Designing an antibody Fv against an EthD domain-containing protein

The target is an EthD domain-containing protein from Alphaproteobacteria: MFKAVCLLKRRPGMSFEEFVEYYETNHRKLGEKWLNGPTRYVRRYLHPVNNPVSGETPELDYDVLTEMWFETREAFDVAMAALSRPEAAQEILEDEVKLFDRSKISLCWIEERESDLR

The starting Fv, numbered sequentially along each chain: VH: EVQLLESGGGVVQPGGSLRLSCAASGFTFSKYYMNWVRQAPGRGLEWVSAILPGGDKTYYADSVKGRFTISRDNSKNTLYLQMNSLRAEDTAVYYCAKLQFFVLFLDSEEEEDYWGQGTLVTVSS VL: DIVMTQSPLSLPVTPGEPASISCRSSQSLKFIFQEVPLDWYLQKPGQSPQLLIYLGSERDSGVPDRFSGSGSGTDFTLKISRVEAEDVGVYYCMQSLFLPKTFGQGTRLEIK

The two are predicted to dock like this:
């Protein structure tokens, strides 16, 4: 299983509520249309935890972790190449401008190390 | 040898129409995105339009959208630009161009750019 | 549309000396963290544009190694390590990530 994660921040001037609504009603559907062969496609919205000492809730660097899982690294590479074709890329890029701070888009893959709690 | 040869330029009055052609040779024309780029006298370059290899999707600069139509005939290795409702600001040398498009995450070979010599369109008021 | 802003617009240079041209985009030119889709062109007097640098840093076939491109995101630079007389012309940056593709205003390089 190859697990990719996009780290994403909403565009300046957009509320978190507006961001979630737009992503789930518009951008998600573009992902479903153009992503080739994911086994999972998940938006994990992040809510900061209040600091009990300072009383402040910190502003996070990202608002959402969008996970895309693939059976293999090769399946991920094929999916990314399909997104880069002009017809896919233009729809996605045009929508990214409406939704994200594009200077803060990051992509990585997950290496998991799991503890045995038995 | 790759060649792109534009034709169909000339003088036309505002509101008129003109059709540009570009004859392509030396490469498999039907495999590549094709573009029109223009340059007004003494000015910089402006991308005008592009068309997918199959001709099924077209893209336009806002300055020409609704007035210009790009098309291609892959059986004749020819690219076209139909220009309607011409304006003085459309006066330019029009280049036919094979410009690169990138493909991420695949081991793809980059194709070279090719540009024609250009054809002059003059819209005189 | 993505605006590409070049600086300087006029660049007089003594032969043998270096030159540097900057280009700034109004939007990040990243997509899926891959290849900077920024190209540099030279238009010599009376000629069609010719590609020099693609994907921000890759020299086109036959381009001398005195030309180099760098940068990412919104800020890009073309450098000429030693200017030669044949380098005279107008230099353009172009982004091809977003459609419409857009060019910078041009930088006129001249021998002083």
């Amino acid at each position: 299983m190859f697990k990719a994660v996009c780290l994403l921040k909403r565009r300046p001037g957009m509320s978190f509520e507006e961001f979630v609504e737009y992503y789930e009603t518009n951008h998600r559907k573009l992902g479903e249309k153009w992503l080739n062969g994911p086994t999972r496609y998940v938006r994990r919205y992040l809510h900061p935890v209040n600091n009990p000492v300072s009383g402040e809730t910190p502003e996070l660097d990202y608002d959402v972790l969008t996970e895309m899982w693939f059976e293999t690294r090769e399946a991920f590479d094929v999916a990314m190449a399909a997104l880069s074709r002009p017809e896919a890329a233009q729809e996605i890029l045009e929508d990214e401008v409406k939704l994200f701070d594009r200077s803060k888009i990051s992509l990585c893959w997950i290496e998991e190390r799991e503890s045995d709690l038995r | 040898e790759v060649q792109l040869l534009e034709s169909g330029g000339g003088v036309v009055q505002p509101g008129g129409s003109l059709r540009l052609s570009c004859a392509a040779s030396g490469f498999t024309f039907s495999k590549y995105y094709m573009n029109w780029v223009r340059q007004a006298p003494g000015r910089g370059l402006e991308w005008v339009s592009a068309i997918l290899p199959g001709g099924d999707k077209t893209y336009y600069a806002d300055s020409v959208k609704g007035r210009f139509t790009i098309s291609r005939d892959n059986s004749k290795n020819t690219l076209y630009l139909q220009m309607n409702s011409l304006r003085a600001e459309d006066t330019a040398v029009y280049y036919c161009a094979k410009l690169q498009f990138f493909v991420l995450f695949l081991d793809s070979e980059e194709e070279e750019d090719y540009w024609g010599q250009g054809t002059l369109v003059t819209v005189s008021s | 549309d993505i605006v590409m802003t070049q600086s300087p617009l006029s660049l007089p240079v003594t032969p043998g000396e270096p030159a540097s041209i900057s280009c700034r985009s109004s939007q990040s030119l990243k997509f899926i963290f891959q290849e900077v889709p920024l190209d540099w062109y030279l238009q010599k007097p009376g000629q069609s544009p010719q590609l020099l640098i693609y994907l921000g840093s890759e020299r086109d076939s036959g381009v001398p190694d005195r030309f180099s491109g760098s940068g990412s995101g919104t800020d890009f630079t073309l450098k000429i390590s030693r200017v030669e007389a044949e380098d005279v012309g107008v230099y353009y940056c172009m982004q091809s990530l977003f459609l419409p593709k857009t060019f910078g205003q041009g930088t006129r390089l001249e021998i002083k």

All structures and binding changes here are computed predictions that no measurement has confirmed.

1. VL F33 rests on target I105, S106 and L107, and VL F98 on target L93, V97 and R102. Is swapping VL F33->V and F98->M bad news for predicted binding? Yes, it is, and the starting design remains the baseline. The variant has no reliable pose. Removing both rings may cost nonpolar contact, but the swaps cannot be judged separately.

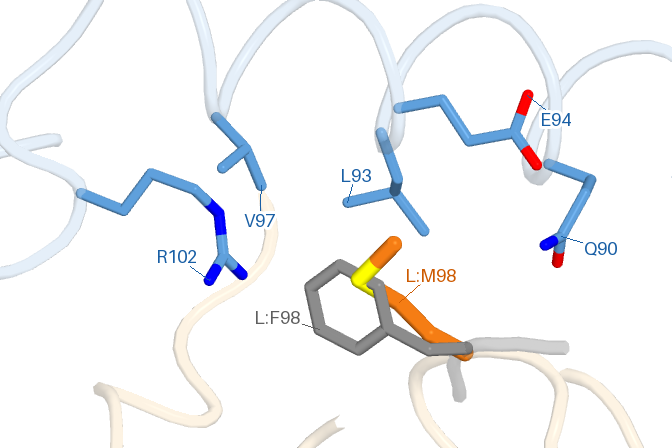
VL F98->M near target L93, V97 and R102, with the old side chain gray, the new one orange and the target's residues blue. In every panel, a dashed line is a polar contact in that particular model; the text counts only contacts that most of the models share.

2. VH Y59 grazes target P86 and E87, the VL K30 backbone hydrogen-bonds to target R102, and VL F33 and F98 sit as before. Is VH Y59->V with VL K30->Y, F33->V and F98->Y a predicted gain, loss or neutral change? A large loss, so the baseline stays. No binding geometry is convincing. F33->V is common to both steps so far, which makes it a suspect without isolating it.

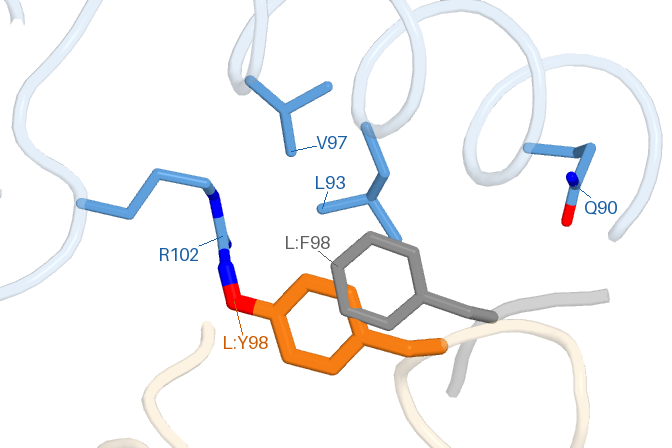
VL F98->Y near target Q90, L93, V97 and R102.

3. VH Y33 and F101 lie against target P86, VH V103 brushes target A81 and S84, and VL F31 contacts target L83, S84, A89, I92 and L93. How does modelled binding shift with VH Y33->M, F101->D and V103->S plus VL F31->Y? It shifts upward, and all four swaps enter the baseline.

VL Y31 keeps target A89, I92 and L93 and hydrogen-bonds to the L83 backbone. VH M33 still meets P86, D101 has no lasting contact, and S103 skims S84. VH L52, Y59 and L104 pick up target P86, Q90 and M80, respectively. The tyrosine plausibly helps by anchoring a ring that lies on a nonpolar patch, though the credit is shared.

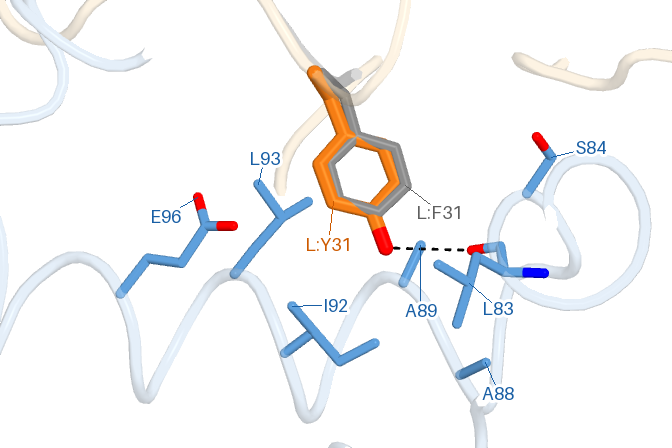
VL F31->Y among target L83, A89, I92 and L93.

4. VL S28 touches target R102 and bonds to it through its backbone, while VL Y31 holds the target L83 backbone. Are VL S28->G and Y31->F positive, negative or null for predicted affinity? Strongly negative, and neither is kept. The pose becomes uncertain. Phenylalanine lacks the anchoring hydroxyl, and glycine may loosen CDR-L1.

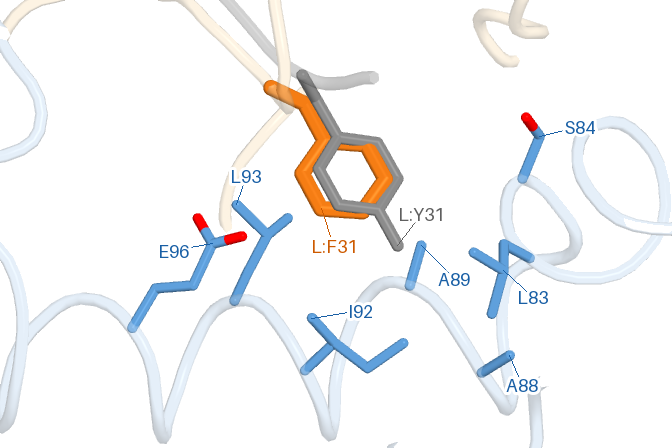
VL Y31->F among target L83, A89, I92 and L93.

5. VH F102 contacts target S84, VL S28 target R102, and VL I32 target M80 and L83. VL L99 lies on target Q90 and bonds to it through its backbone. Is VH F102->Y with VL S28->N, I32->L and L99->N bad news for computed binding? Yes, and the baseline stands.

VL N28 keeps the R102 bond and adds target S103, and VL N99 still bonds to Q90. However, VH Y102 has no steady partner and VL L32 retains only L83. The lost packing may outweigh the added polar contact.

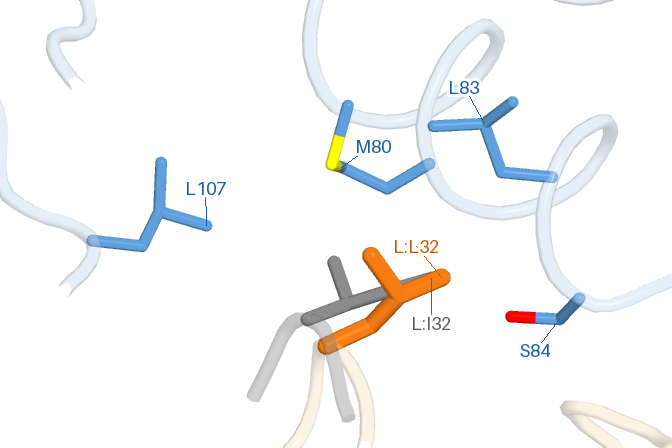
VL I32->L beside target M80 and L83.

6. VH F105 now leans on target A81, while VL P37 has no regular target contact. Do VH F105->L and VL P37->F count as a predicted gain, loss or neutral change? A gain, and both join the baseline. VH L105 only grazes A81, VL F37 makes no steady contact, and VL Y31 loses target I92. These contacts do not explain the improvement.

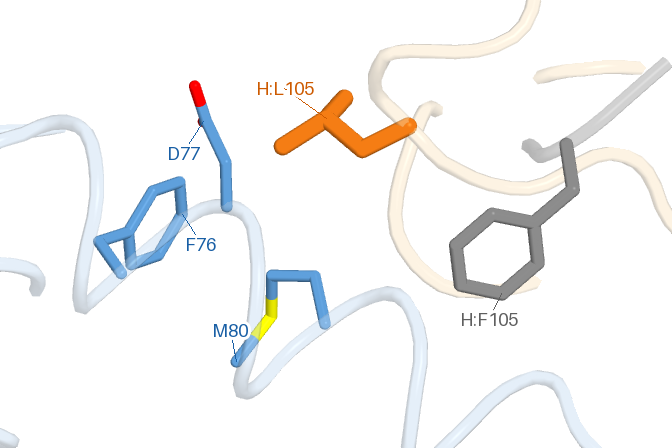
VH F105->L near target F76, D77 and M80, with the old binder laid onto the new pose.

7. VL Y31 bonds to the target L83 backbone and covers A89 and L93, while VL I32 sits on target M80 and L83. Which way does modelled binding move with VL Y31->H and I32->H? Sharply downward, leaving the baseline unchanged. No dependable pose emerges. Histidine is shorter than tyrosine and more polar than isoleucine, so the pair probably suits this greasy surface poorly.

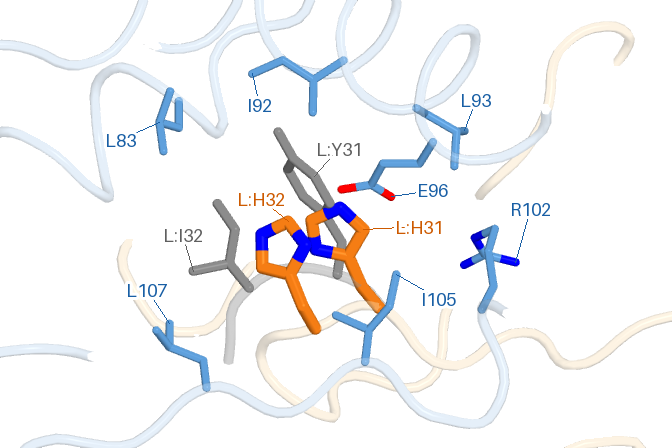
VL Y31->H and I32->H near target L83, I92, L93 and L107.

8. VH F102 rests on target S84, and VL Q27 touches target V97 and hydrogen-bonds to R102. How do VH F102->A and VL Q27->E rate for predicted affinity? Positive, most likely, and both are carried forward.

VL E27 lies against target V97 and R102 and forms a salt bridge with the arginine. VH A102 lightly touches target S84 and A89, and VH L106 gains S84. Charge pairing is a likely contributor, though the smaller alanine may also let CDR-H3 settle against the target.

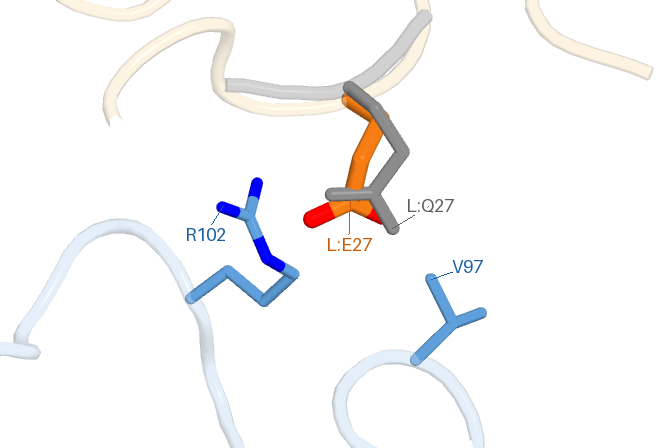
VL Q27->E beside target V97 and R102.

9. VL E27 pairs with target R102, and VL Y31 engages target L83, A89 and L93. Are VL E27->A and Y31->R bad news for expected binding? Yes, very bad, and the baseline holds. The variant cannot be placed with confidence. Alanine cannot form the salt bridge and arginine brings charge to a nonpolar patch, so either could be responsible.

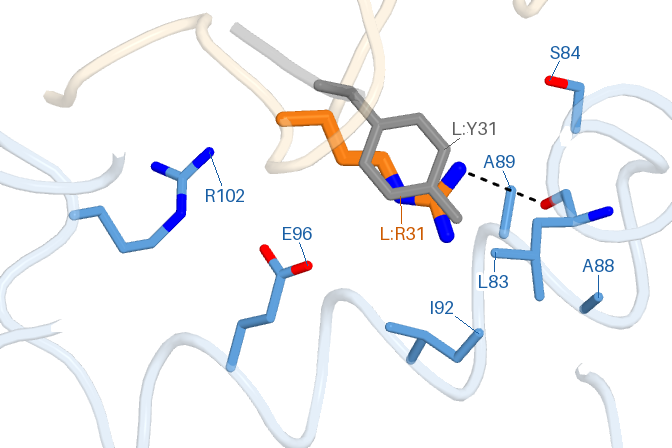
VL Y31->R near target L83, A89, I92 and E96.

10. VL E27 and Y31 have those same partners. The VL L97 and L99 backbones bond to target Q90, with L97 also touching target L93 and L99 resting on Q90. Is VL E27->F, Y31->W, L97->A and L99->Y a computed gain, loss or neutral change? A heavy loss, and nothing is kept. With no trustworthy pose, the cause is unclear, but the swaps remove the acid and the Y31 hydroxyl while resizing both leucines.

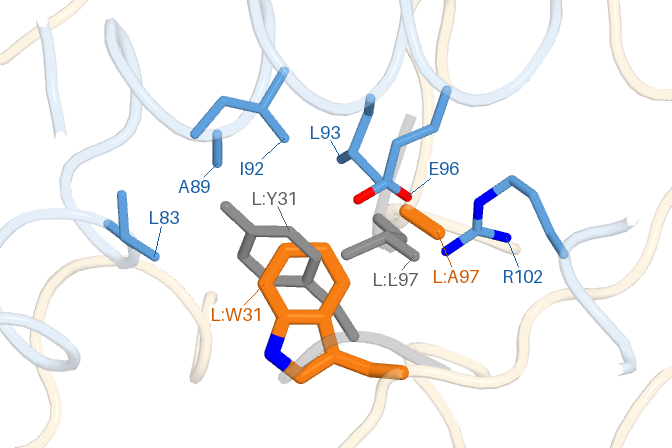
VL Y31->W and L97->A near target L83, A89 and L93, with the variant laid onto the earlier design's pose.

11. VH L106 contacts target A81 and S84, and VL F98 spans target L93, V97 and R102. How does predicted binding respond to VH L106->I and VL F98->W? It falls steeply, so the baseline stays.

VH I106 keeps only A81, although VH M33 gains target P86. VL W98 holds L93 and V97 but loses R102, and VL E27 and S28 also stop packing against that arginine. The larger ring may disturb the arrangement around R102, though the isoleucine could contribute to the drop.

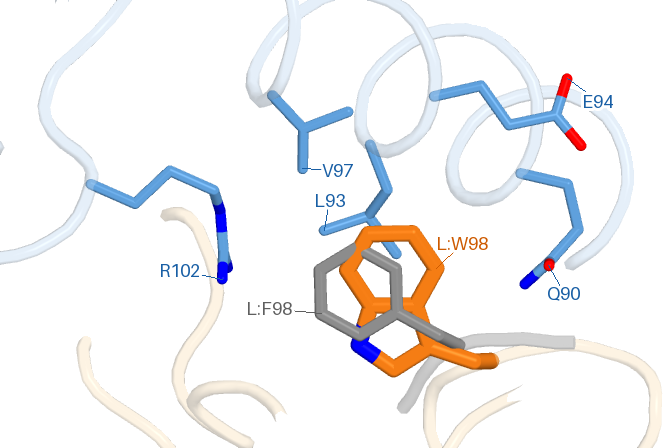
VL F98->W beside target L93, V97 and R102.

12. VH S103 shares a backbone-to-backbone hydrogen bond with target S84 and touches P86, while VL Y31 bonds to target L83. Are VH S103->N and VL Y31->F positive, negative or null for modelled affinity? Strongly negative, and both are dropped.

VL F31 covers target A89, I92 and L93 but loses L83. VH N103 touches S84 without the backbone bond, and VH L106 loses target A81 and S84. Packing alone seems unable to replace the hydrogen bonds to the target's backbone.

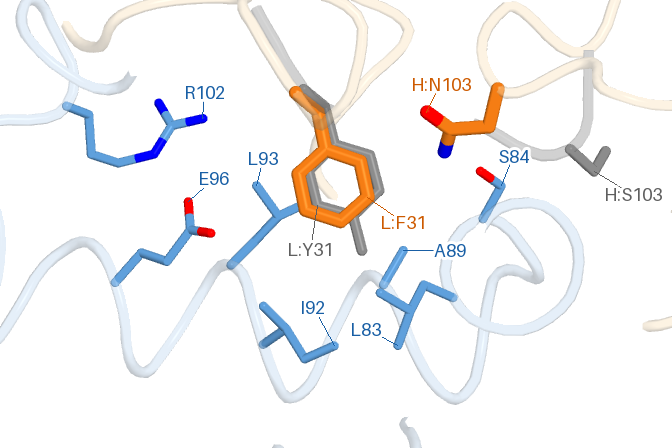
VL Y31->F and VH S103->N near target L83, S84, A89 and L93.

13. VH L105 just brushes target S84, and VL E27 contacts target V97 and R102. Are VH L105->H and VL E27->Y bad news for predicted binding? Yes, by a wide margin, and the baseline is unchanged. The pose is unreliable. Since L105 contributes little contact, losing the salt bridge is the likelier cause, though it is not isolated.

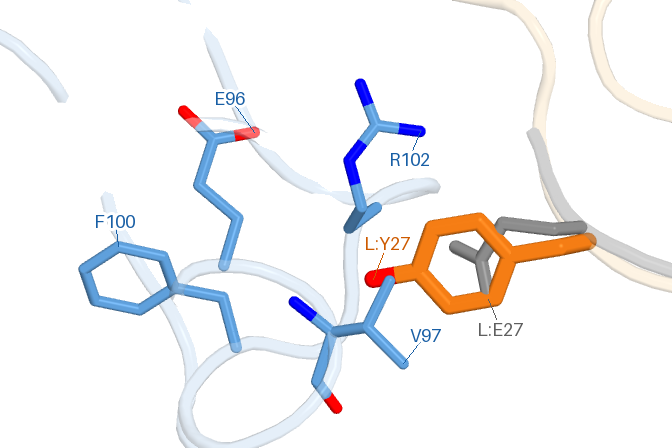
VL E27->Y near target E96, V97 and R102, with the variant laid onto the earlier design's pose.

14. VL K30 bonds to target R102 through its own backbone, and both touches target S103 and I105 and bonds to their backbones. VL Y31 and I32 meet at target L83, and VL F98 covers target L93, V97 and R102. Is VL K30->L, Y31->F, I32->L and F98->L a predicted gain, loss or neutral change? A large loss, and none is kept. No credible pose results. Removing the lysine amine and tyrosine hydroxyl may leave CDR-L1 poorly anchored, but the packing changes too.

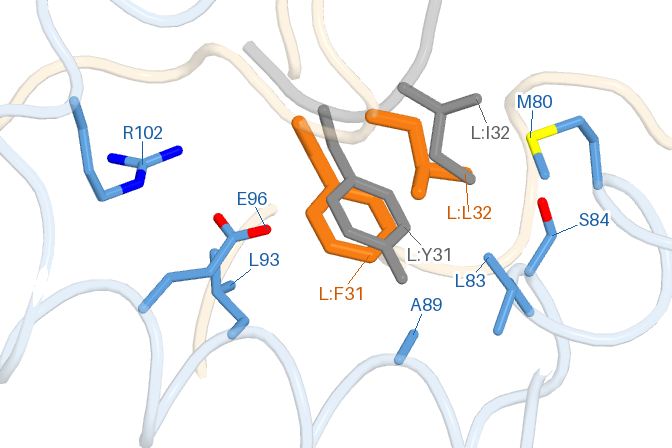
VL Y31->F and I32->L near target M80, L83, A89 and L93.

The best design is the baseline from step 8, predicted to bind far better than the start. It carries VH Y33->M, F101->D, F102->A, V103->S and F105->L, with VL Q27->E, F31->Y and P37->F.

Its sequence is: VH: EVQLLESGGGVVQPGGSLRLSCAASGFTFSKYMMNWVRQAPGRGLEWVSAILPGGDKTYYADSVKGRFTISRDNSKNTLYLQMNSLRAEDTAVYYCAKLQDASLLLDSEEEEDYWGQGTLVTVSS VL: DIVMTQSPLSLPVTPGEPASISCRSSESLKYIFQEVFLDWYLQKPGQSPQLLIYLGSERDSGVPDRFSGSGSGTDFTLKISRVEAEDVGVYYCMQSLFLPKTFGQGTRLEIK

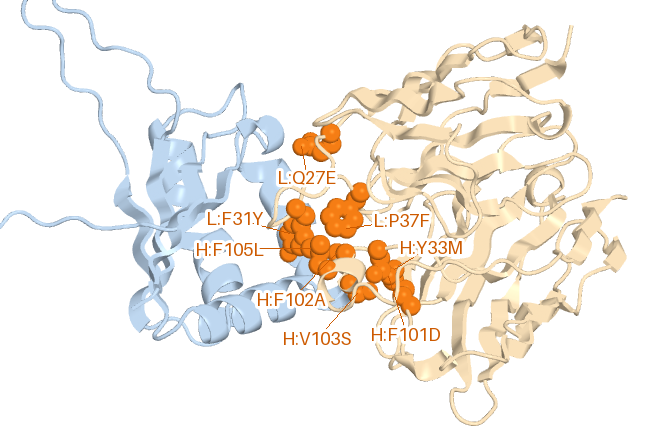
The final complex, with the target pale blue, the binder pale orange and side chains that differ from the start as orange spheres.

The predictions favor an interface led by VL, although no swap was tried alone. Around target R102, they favor an acid at VL 27, backbone bonds from VL S28 and K30, and a phenylalanine at VL 98 that also covers L93 and V97. The nonpolar surface of target F76, M80, L83, A89 and L93 suits VL Y31, I32 and F33, with the tyrosine bonded to the L83 backbone. Target Q90 takes backbone bonds from VL L97 and L99 and packing from VH Y59. Near target A81, S84 and P86, small residues at VH 102 and 103 are favored, flanked by leucines at VH 52 and 106.

The predictions discourage giving up VL E27 or Y31, shrinking VL F33 to valine, or replacing VL F98, since every variant that did so fared worse than its baseline.